# Fitting a nanobody to the TRAM domain of RimO

Our target was the TRAM domain of the ribosomal protein uS12 methylthiotransferase RimO, from Synechococcus sp.: ASWIGKTVDVLVEQHNPSTGEMIGRCSRFAPEVDGEVLVQPGDNGLQVNPGTMVPVQITGADIYDLSGHVVS

Our starting binder was this nanobody: QLQLQESGPGLVKPSETLSLTCTVSGGPVISRRTALSWIRQPPGKGLEWIGHIFHSGNTNYNPSLKNRVTISVDTSKNQFSLKLSSVTAADTAVYYCARGEFGRFEDSSRGQGTLVTVSS

The site was a surface of strands and adjoining loops. The nanobody's CDR2 lay along target residues T59 to D62, while its CDR3 set F102 and F105 against the target's hydrophobic I23 and L38. From CDR1, R33 formed salt bridges with target E36 and D65. The framework took part too, around target S18, T19, E21 and Q40.

Numbering is sequential along each chain and follows no antibody scheme. The structures and binding outcomes are all predictions, with no measurements behind them. Each trial made substitutions in the best nanobody so far, which we'll call the working design, and only improvements were carried forward.

## Trial 1

We begin in CDR2, with F to L at position 54 and N to Y at position 58. Against the working design, this pair likely lost on binding. F54 had rested on target G60, A61 and D62, whereas leucine only grazed target L38 and S67. Y58 lay against target I4, G60 and A61, but gave up asparagine's hydrogen bond to the A61 backbone. Nearby, binder S56 lost its bond to target D62.

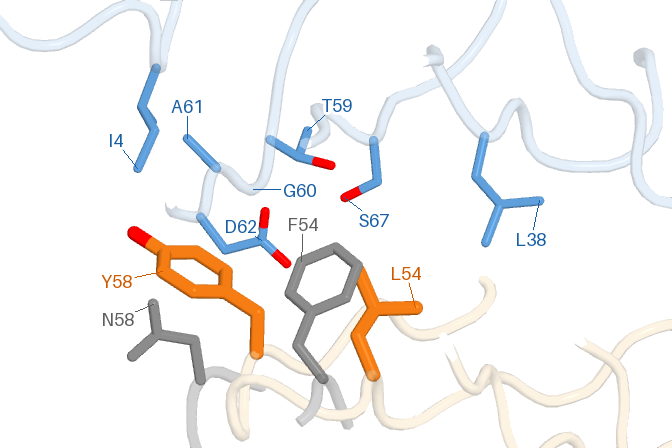
F to L at position 54 and N to Y at position 58, with old side chains gray, new ones orange, and target residues including I4, G60, A61 and D62 blue. These views use one predicted model apiece and draw its polar contacts as dashes; a bond that most other predictions lack is treated as absent in the text.

## Trial 2

Adding S to H at position 56 and G to N at position 103 was predicted to make binding far weaker. S56 had hydrogen-bonded to target D62, and the G103 backbone to target E36. The variant could not be placed reliably, so we can only suspect that one or both spots needed a small residue.

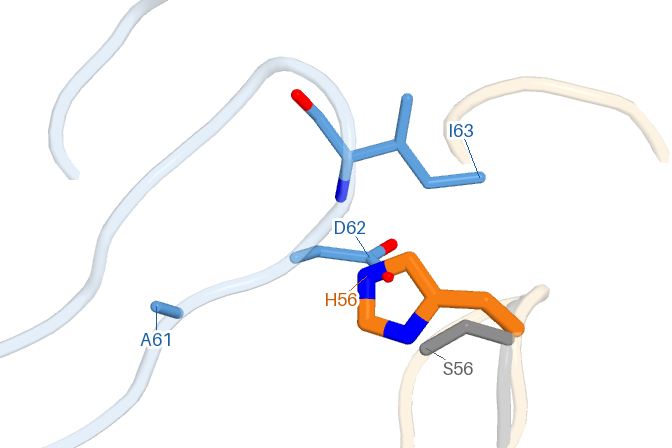
S to H at position 56, overlaid on the earlier pose near target A61, D62 and I63.

## Trial 3

The variant with F to I at position 102 and S to T at position 108 was expected to bind less tightly than the working design. F102 had spanned target I23, E36, L38 and D65, while S108 only brushed target N16. No dependable pose emerged, but isoleucine may have been unable to cover the same ground as a broad, flat ring.

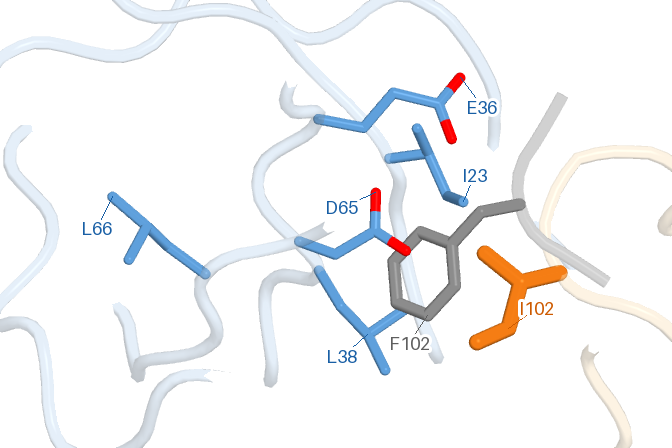
F to I at position 102, among target I23, E36, L38 and D65.

## Trial 4

Next came S to R at position 31 and N to Y at position 60. Versus the working design, this was probably the stronger binder, and both substitutions were kept.

Position 31, in CDR1, made no lasting contact before or after. In CDR2, tyrosine retained the packing against target T59 and G60, but traded asparagine's hydrogen bonds with target T59 and S67 for bonding to the target's A61 backbone. Elsewhere, binder R33 lost its salt bridge to target E36. Tyrosine's longer reach offered a plausible reason for the gain, though the trial could not separate the two substitutions.

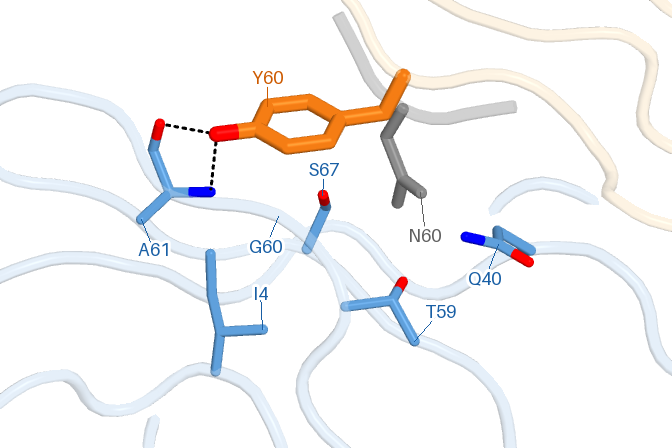
N to Y at position 60, beside target T59, G60, A61 and S67.

## Trial 5

Against the new working design, F to I at position 54 with E to R at position 106 likely lost heavily on binding. F54 had lain against target A61 and D62, and E106, in CDR3, had scarcely reached target Q14. The variant's placement was uncertain. A branched side chain may have been a poor stand-in for the flat ring.

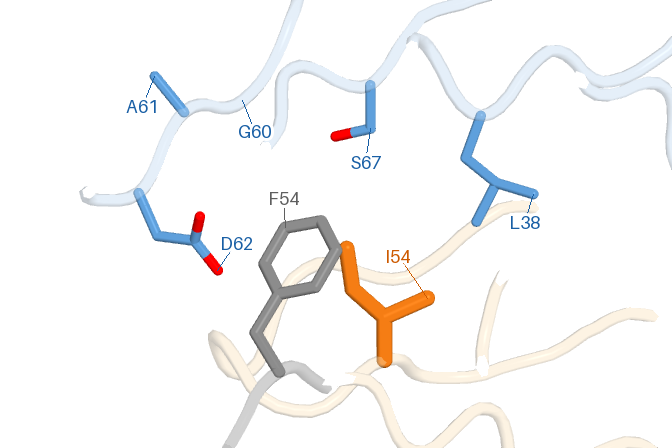
F to I at position 54, facing target G60, A61 and D62.

## Trial 6

Introducing F to Y at position 54 and Y to R at position 60 was expected to weaken binding greatly. The original rings had together covered target T59 to D62. One gained a hydroxyl and the other gave way to a flexible, charged chain. Without a trustworthy pose, we could not tell which mattered more.

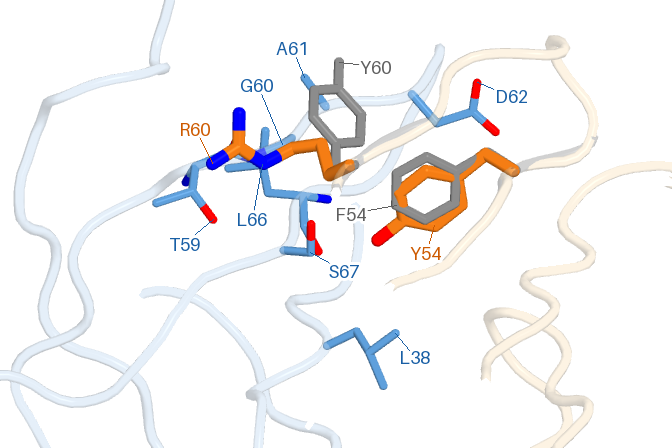
F to Y at position 54 and Y to R at position 60, overlaid on the earlier pose along target T59 to D62.

## Trial 7

With Y to D at position 60 and E to P at position 106, the nanobody was predicted to bind less tightly than the working design. Aspartate hydrogen-bonded to target T59, S67 and the G60 backbone, but lacked tyrosine's bond to target A61. Proline had no consistent contact. Notice that the new hydrogen bonds did not bring a better result, perhaps because partly burying a charge was costly, or because proline constrained CDR3.

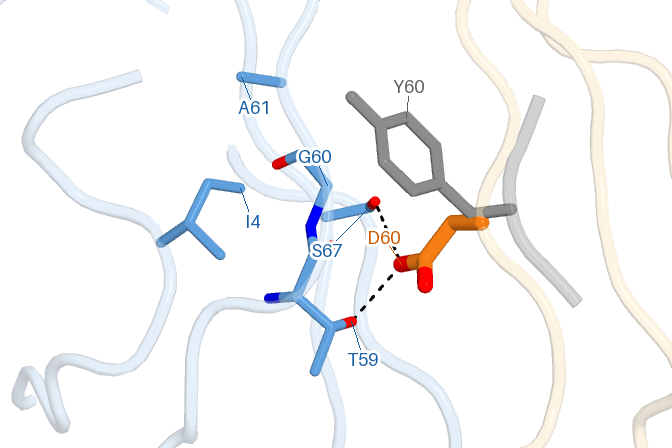
Y to D at position 60, with target T59, G60, A61 and S67.

## Trial 8

Versus the working design, the variant with Y to N at position 60 and R to H at position 104 was probably the weaker binder. Asparagine recovered its hydrogen bonds to target T59 and S67, and the bond to the target's A61 backbone disappeared. Neither residue at position 104 held a contact. Since binder R31 was still present, this pointed toward tyrosine as the useful part of trial 4.

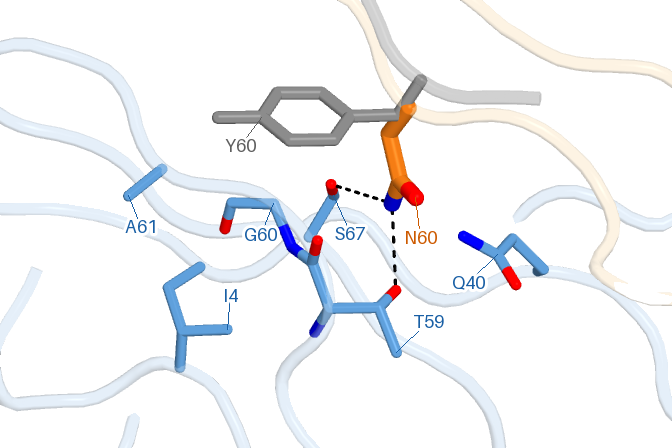
Y to N at position 60, near target Q40, T59, A61 and S67.

## Trial 9

Here the substitutions were R to K at position 33 and E to D at position 106. Against the working design, they likely lost on binding by a wide margin. R33 had leaned on target Y64 while forming a salt bridge with target D65, and E106 had been peripheral. Both charges survived, yet no clear pose did. Arginine's flat guanidinium group may have combined packing and charge pairing in a way lysine could not.

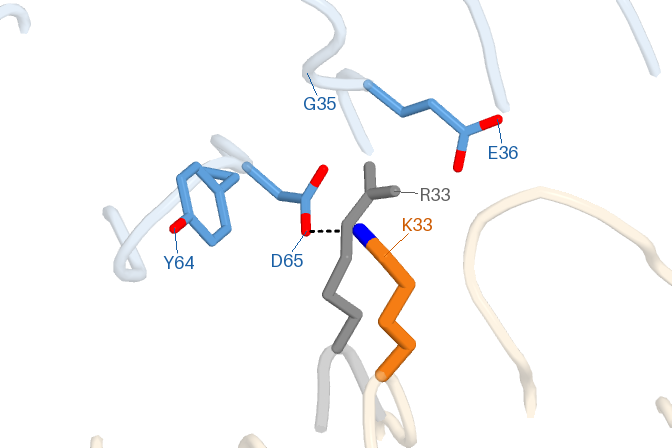
R to K at position 33, beside target E36, Y64 and D65.

## Trial 10

Adding Y to W at position 60 and F to H at position 105 made predicted binding much weaker. Y60 had fitted along target T59 to A61, and F105 against target Q14, H15 and I23. The new contacts were unresolved. Tryptophan may have been too bulky, or histidine too polar for its hydrophobic neighbor.

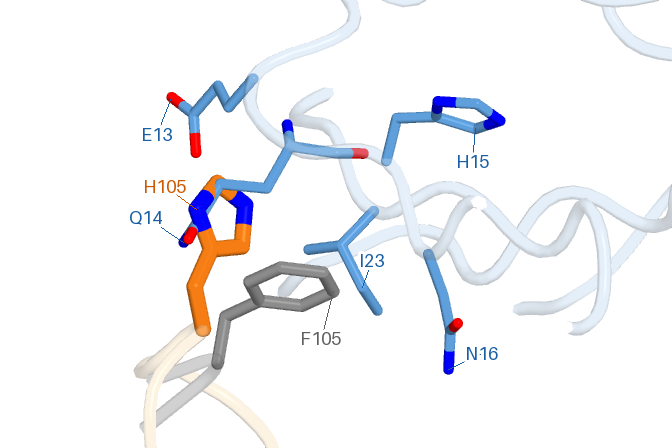
F to H at position 105, overlaid on the earlier pose near target Q14, H15 and I23.

## Trial 11

The variant carrying R to S at position 32 and Y to N at position 60 was expected to hold the target less tightly than the working design. Serine lost arginine's faint contact with target Y64. Asparagine again bonded to target T59 and S67 instead of A61. Seeing this reversal fall short with a different partner strengthened the case for tyrosine.

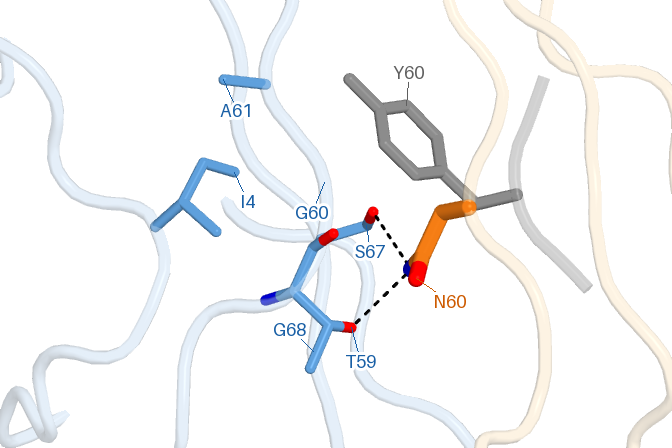
Y to N at position 60, alongside target T59, G60, A61 and S67.

## Trial 12

Now take G to K at position 103 with F to T at position 105. Compared with the working design, this was probably a far weaker binder. Lysine lost glycine's backbone hydrogen bond to target E36 and merely skimmed target D34. Threonine kept contact with target Q14 but no longer reached H15 or I23. CDR3 thus gave up both polar and hydrophobic contact, and either loss could have mattered.

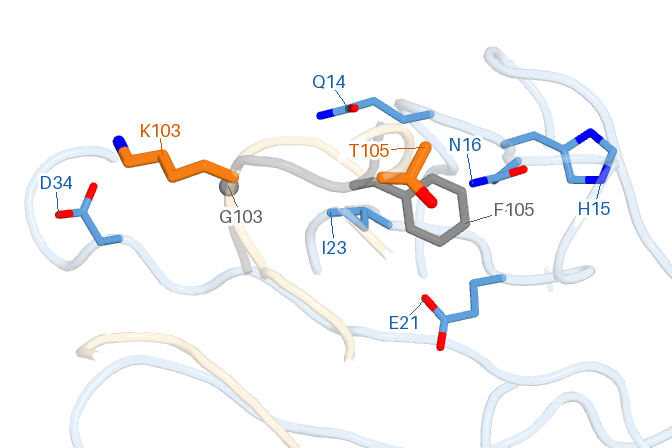
G to K at position 103 and F to T at position 105, with the old binder overlaid on the new pose near target Q14, H15, I23 and D34.

## Trial 13

Set against the working design, N to F at position 58 with Y to L at position 60 likely lost badly on binding. Both original residues had hydrogen-bonded to the backbone of target A61. The variant had no reliable placement, but neither new side chain could supply such a bond, which suggested that hydrophobic bulk alone did not suit this stretch.

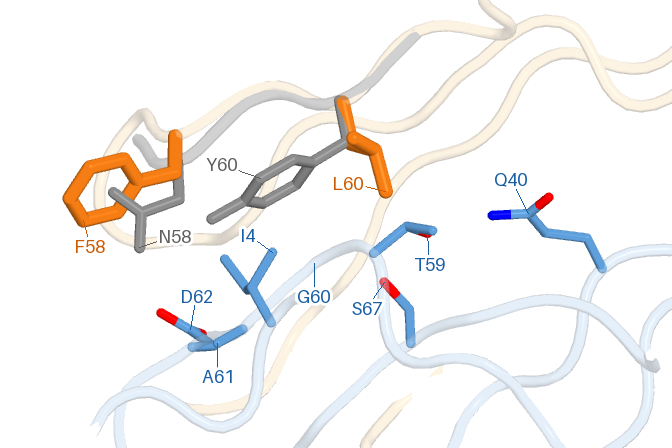
N to F at position 58 and Y to L at position 60, overlaid on the earlier pose by target T59, G60 and A61.

## Trial 14

Introducing F to R at position 102 and F to M at position 105 was predicted to weaken binding sharply. This removed both CDR3 rings from around target I23 and left the pose in doubt. You might expect arginine to suit the target's acidic E36 and D65, but position 102 also faced target I23 and L38, where a charge was probably unwelcome.

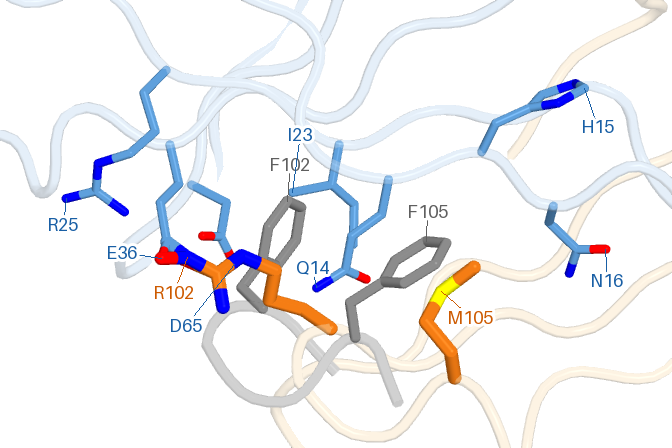
F to R at position 102 and F to M at position 105, among target Q14, I23, E36 and D65.

## Trial 15

The variant with R to F at position 32 and F to Y at position 105 was expected to bind about as well as the working design. F32 settled against target Y64, which arginine had hardly touched. Y105 kept target I23, added L38 and hydrogen-bonded to E21, while leaving Q14 and H15. These gains and losses may have balanced, and neither substitution was kept.

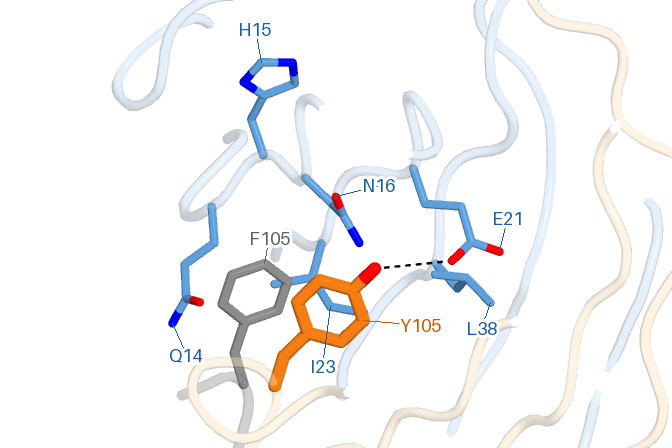
F to Y at position 105, with target Q14, H15, E21, I23 and L38.

## Trial 16

Versus the working design, N to F at position 58 with F to G at position 102 probably gave a much weaker binder. Phenylalanine removed the amide that had bonded to target A61, and glycine left no side chain to cover target I23 and L38. Either could have explained the result, and no convincing pose was available to distinguish them.

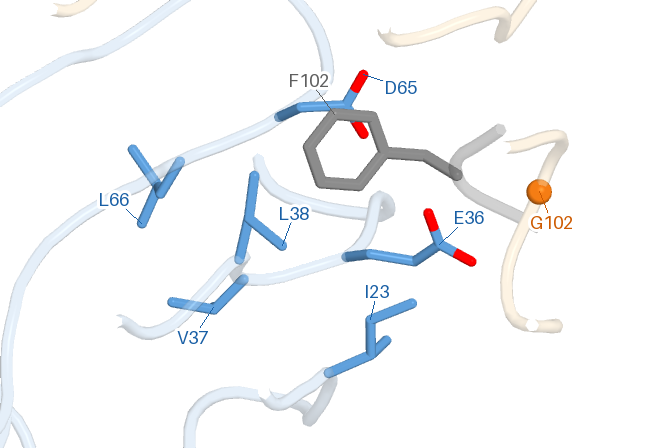
F to G at position 102, facing target I23, E36, L38 and D65.

## Trial 17

Against the working design, F to L at position 54 with E to N at position 106 likely lost a great deal on binding. The variant's contacts could not be established. Because E106 had only grazed target Q14, suspicion fell on removing the ring from target A61 and D62, contacts that leucine had failed to keep in trial 1.

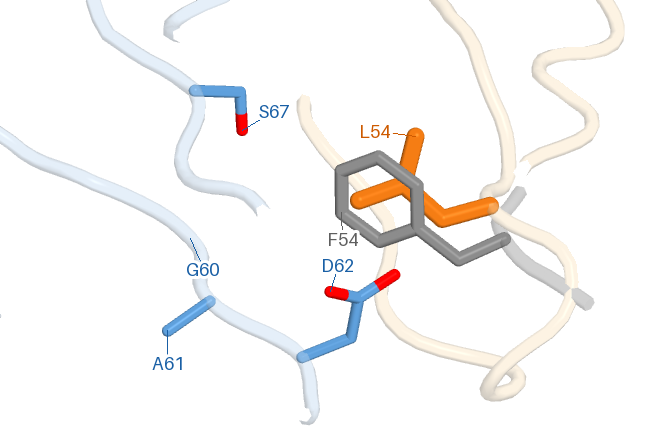
F to L at position 54, near target G60, A61, D62 and S67.

## Trial 18

Adding F to V at position 54 and E to A at position 106 was expected to make binding far weaker. Valine offered much less surface to target A61 and D62, and alanine shortened a side chain already marginal at target Q14. The pose was uncertain, but the outcome fitted a preference for phenylalanine at position 54.

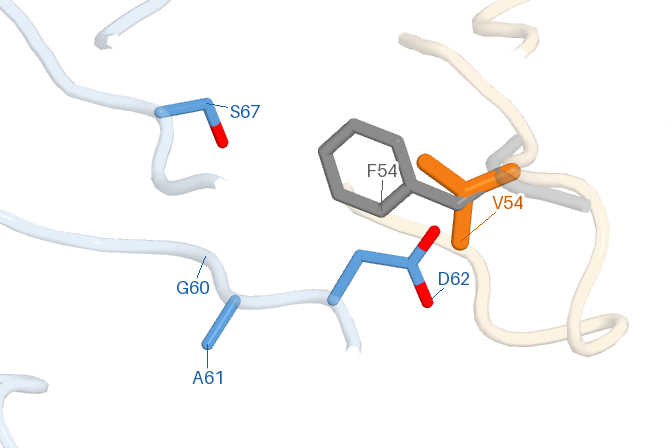
F to V at position 54, overlaid on the earlier pose beside target G60, A61 and D62.

## Trial 19

The variant with G to I at position 100 and E to L at position 106 was predicted to bind more tightly than the working design, and both substitutions were kept.

Where glycine had made no steady contact, isoleucine reached from CDR3 to target E21 and L38. Leucine packed against target Q14, which glutamate had only brushed. Binder H52 also gained a hydrogen bond to target Q40, although binder W49 lost contact with target P41, and binder F102 with target E36. The added nonpolar surface plausibly filled out the interface, but neither substitution was tested alone.

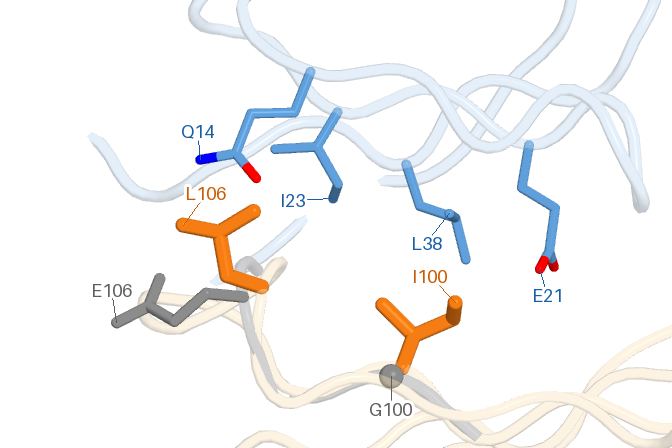
G to I at position 100 and E to L at position 106, with target Q14, E21, I23 and L38.

## What this target wanted from a binder

The best design came from trial 19: QLQLQESGPGLVKPSETLSLTCTVSGGPVIRRRTALSWIRQPPGKGLEWIGHIFHSGNTYYNPSLKNRVTISVDTSKNQFSLKLSSVTAADTAVYYCARIEFGRFLDSSRGQGTLVTVSS

It carried S to R at position 31, N to Y at position 60, G to I at position 100 and E to L at position 106. Its predicted binding was far better than the starting nanobody's, with moderate confidence in the modelled interface.

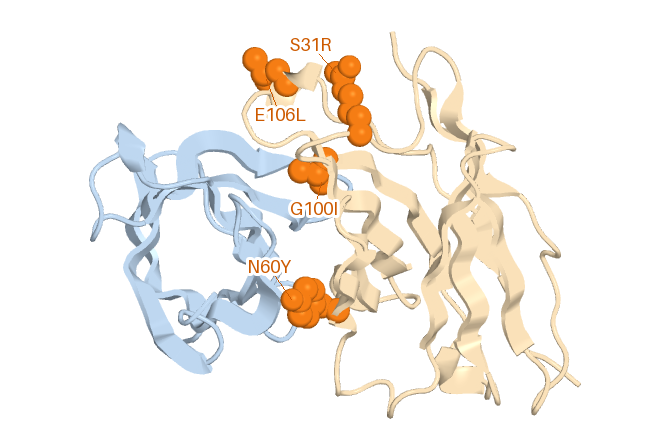
The whole final complex, with the target pale blue, the binder pale orange and the side chains that differ from the start as orange spheres.

So what should you take away? Substitutions always came in pairs, so each preference is an inference. In CDR3, the predictions favored hydrophobic cover over target I23 and L38, with phenylalanine at 102 and phenylalanine, or possibly tyrosine, at 105. They favored adding the aliphatic I100 and L106 together, and keeping glycine at 103, whose backbone bonded to target E36.

In CDR2, they favored phenylalanine at 54 and a small polar serine at 56, both beside target D62, with asparagine at 58 and tyrosine at 60 bonding to the target's A61 backbone. In CDR1, they favored arginine at 33, against target Y64 and D65. H52 and the framework also contacted the target, but were never varied.

The predictions argued against replacing the rings at 54, 102 and 105 with aliphatic, small or charged residues, against enlarging 56 and 103, and against removing the polar groups at 58 and 60. Even conservative swaps could be costly. What they favored was keeping those rings and backbone hydrogen bonds, then adding nonpolar packing where CDR3 had made little contact.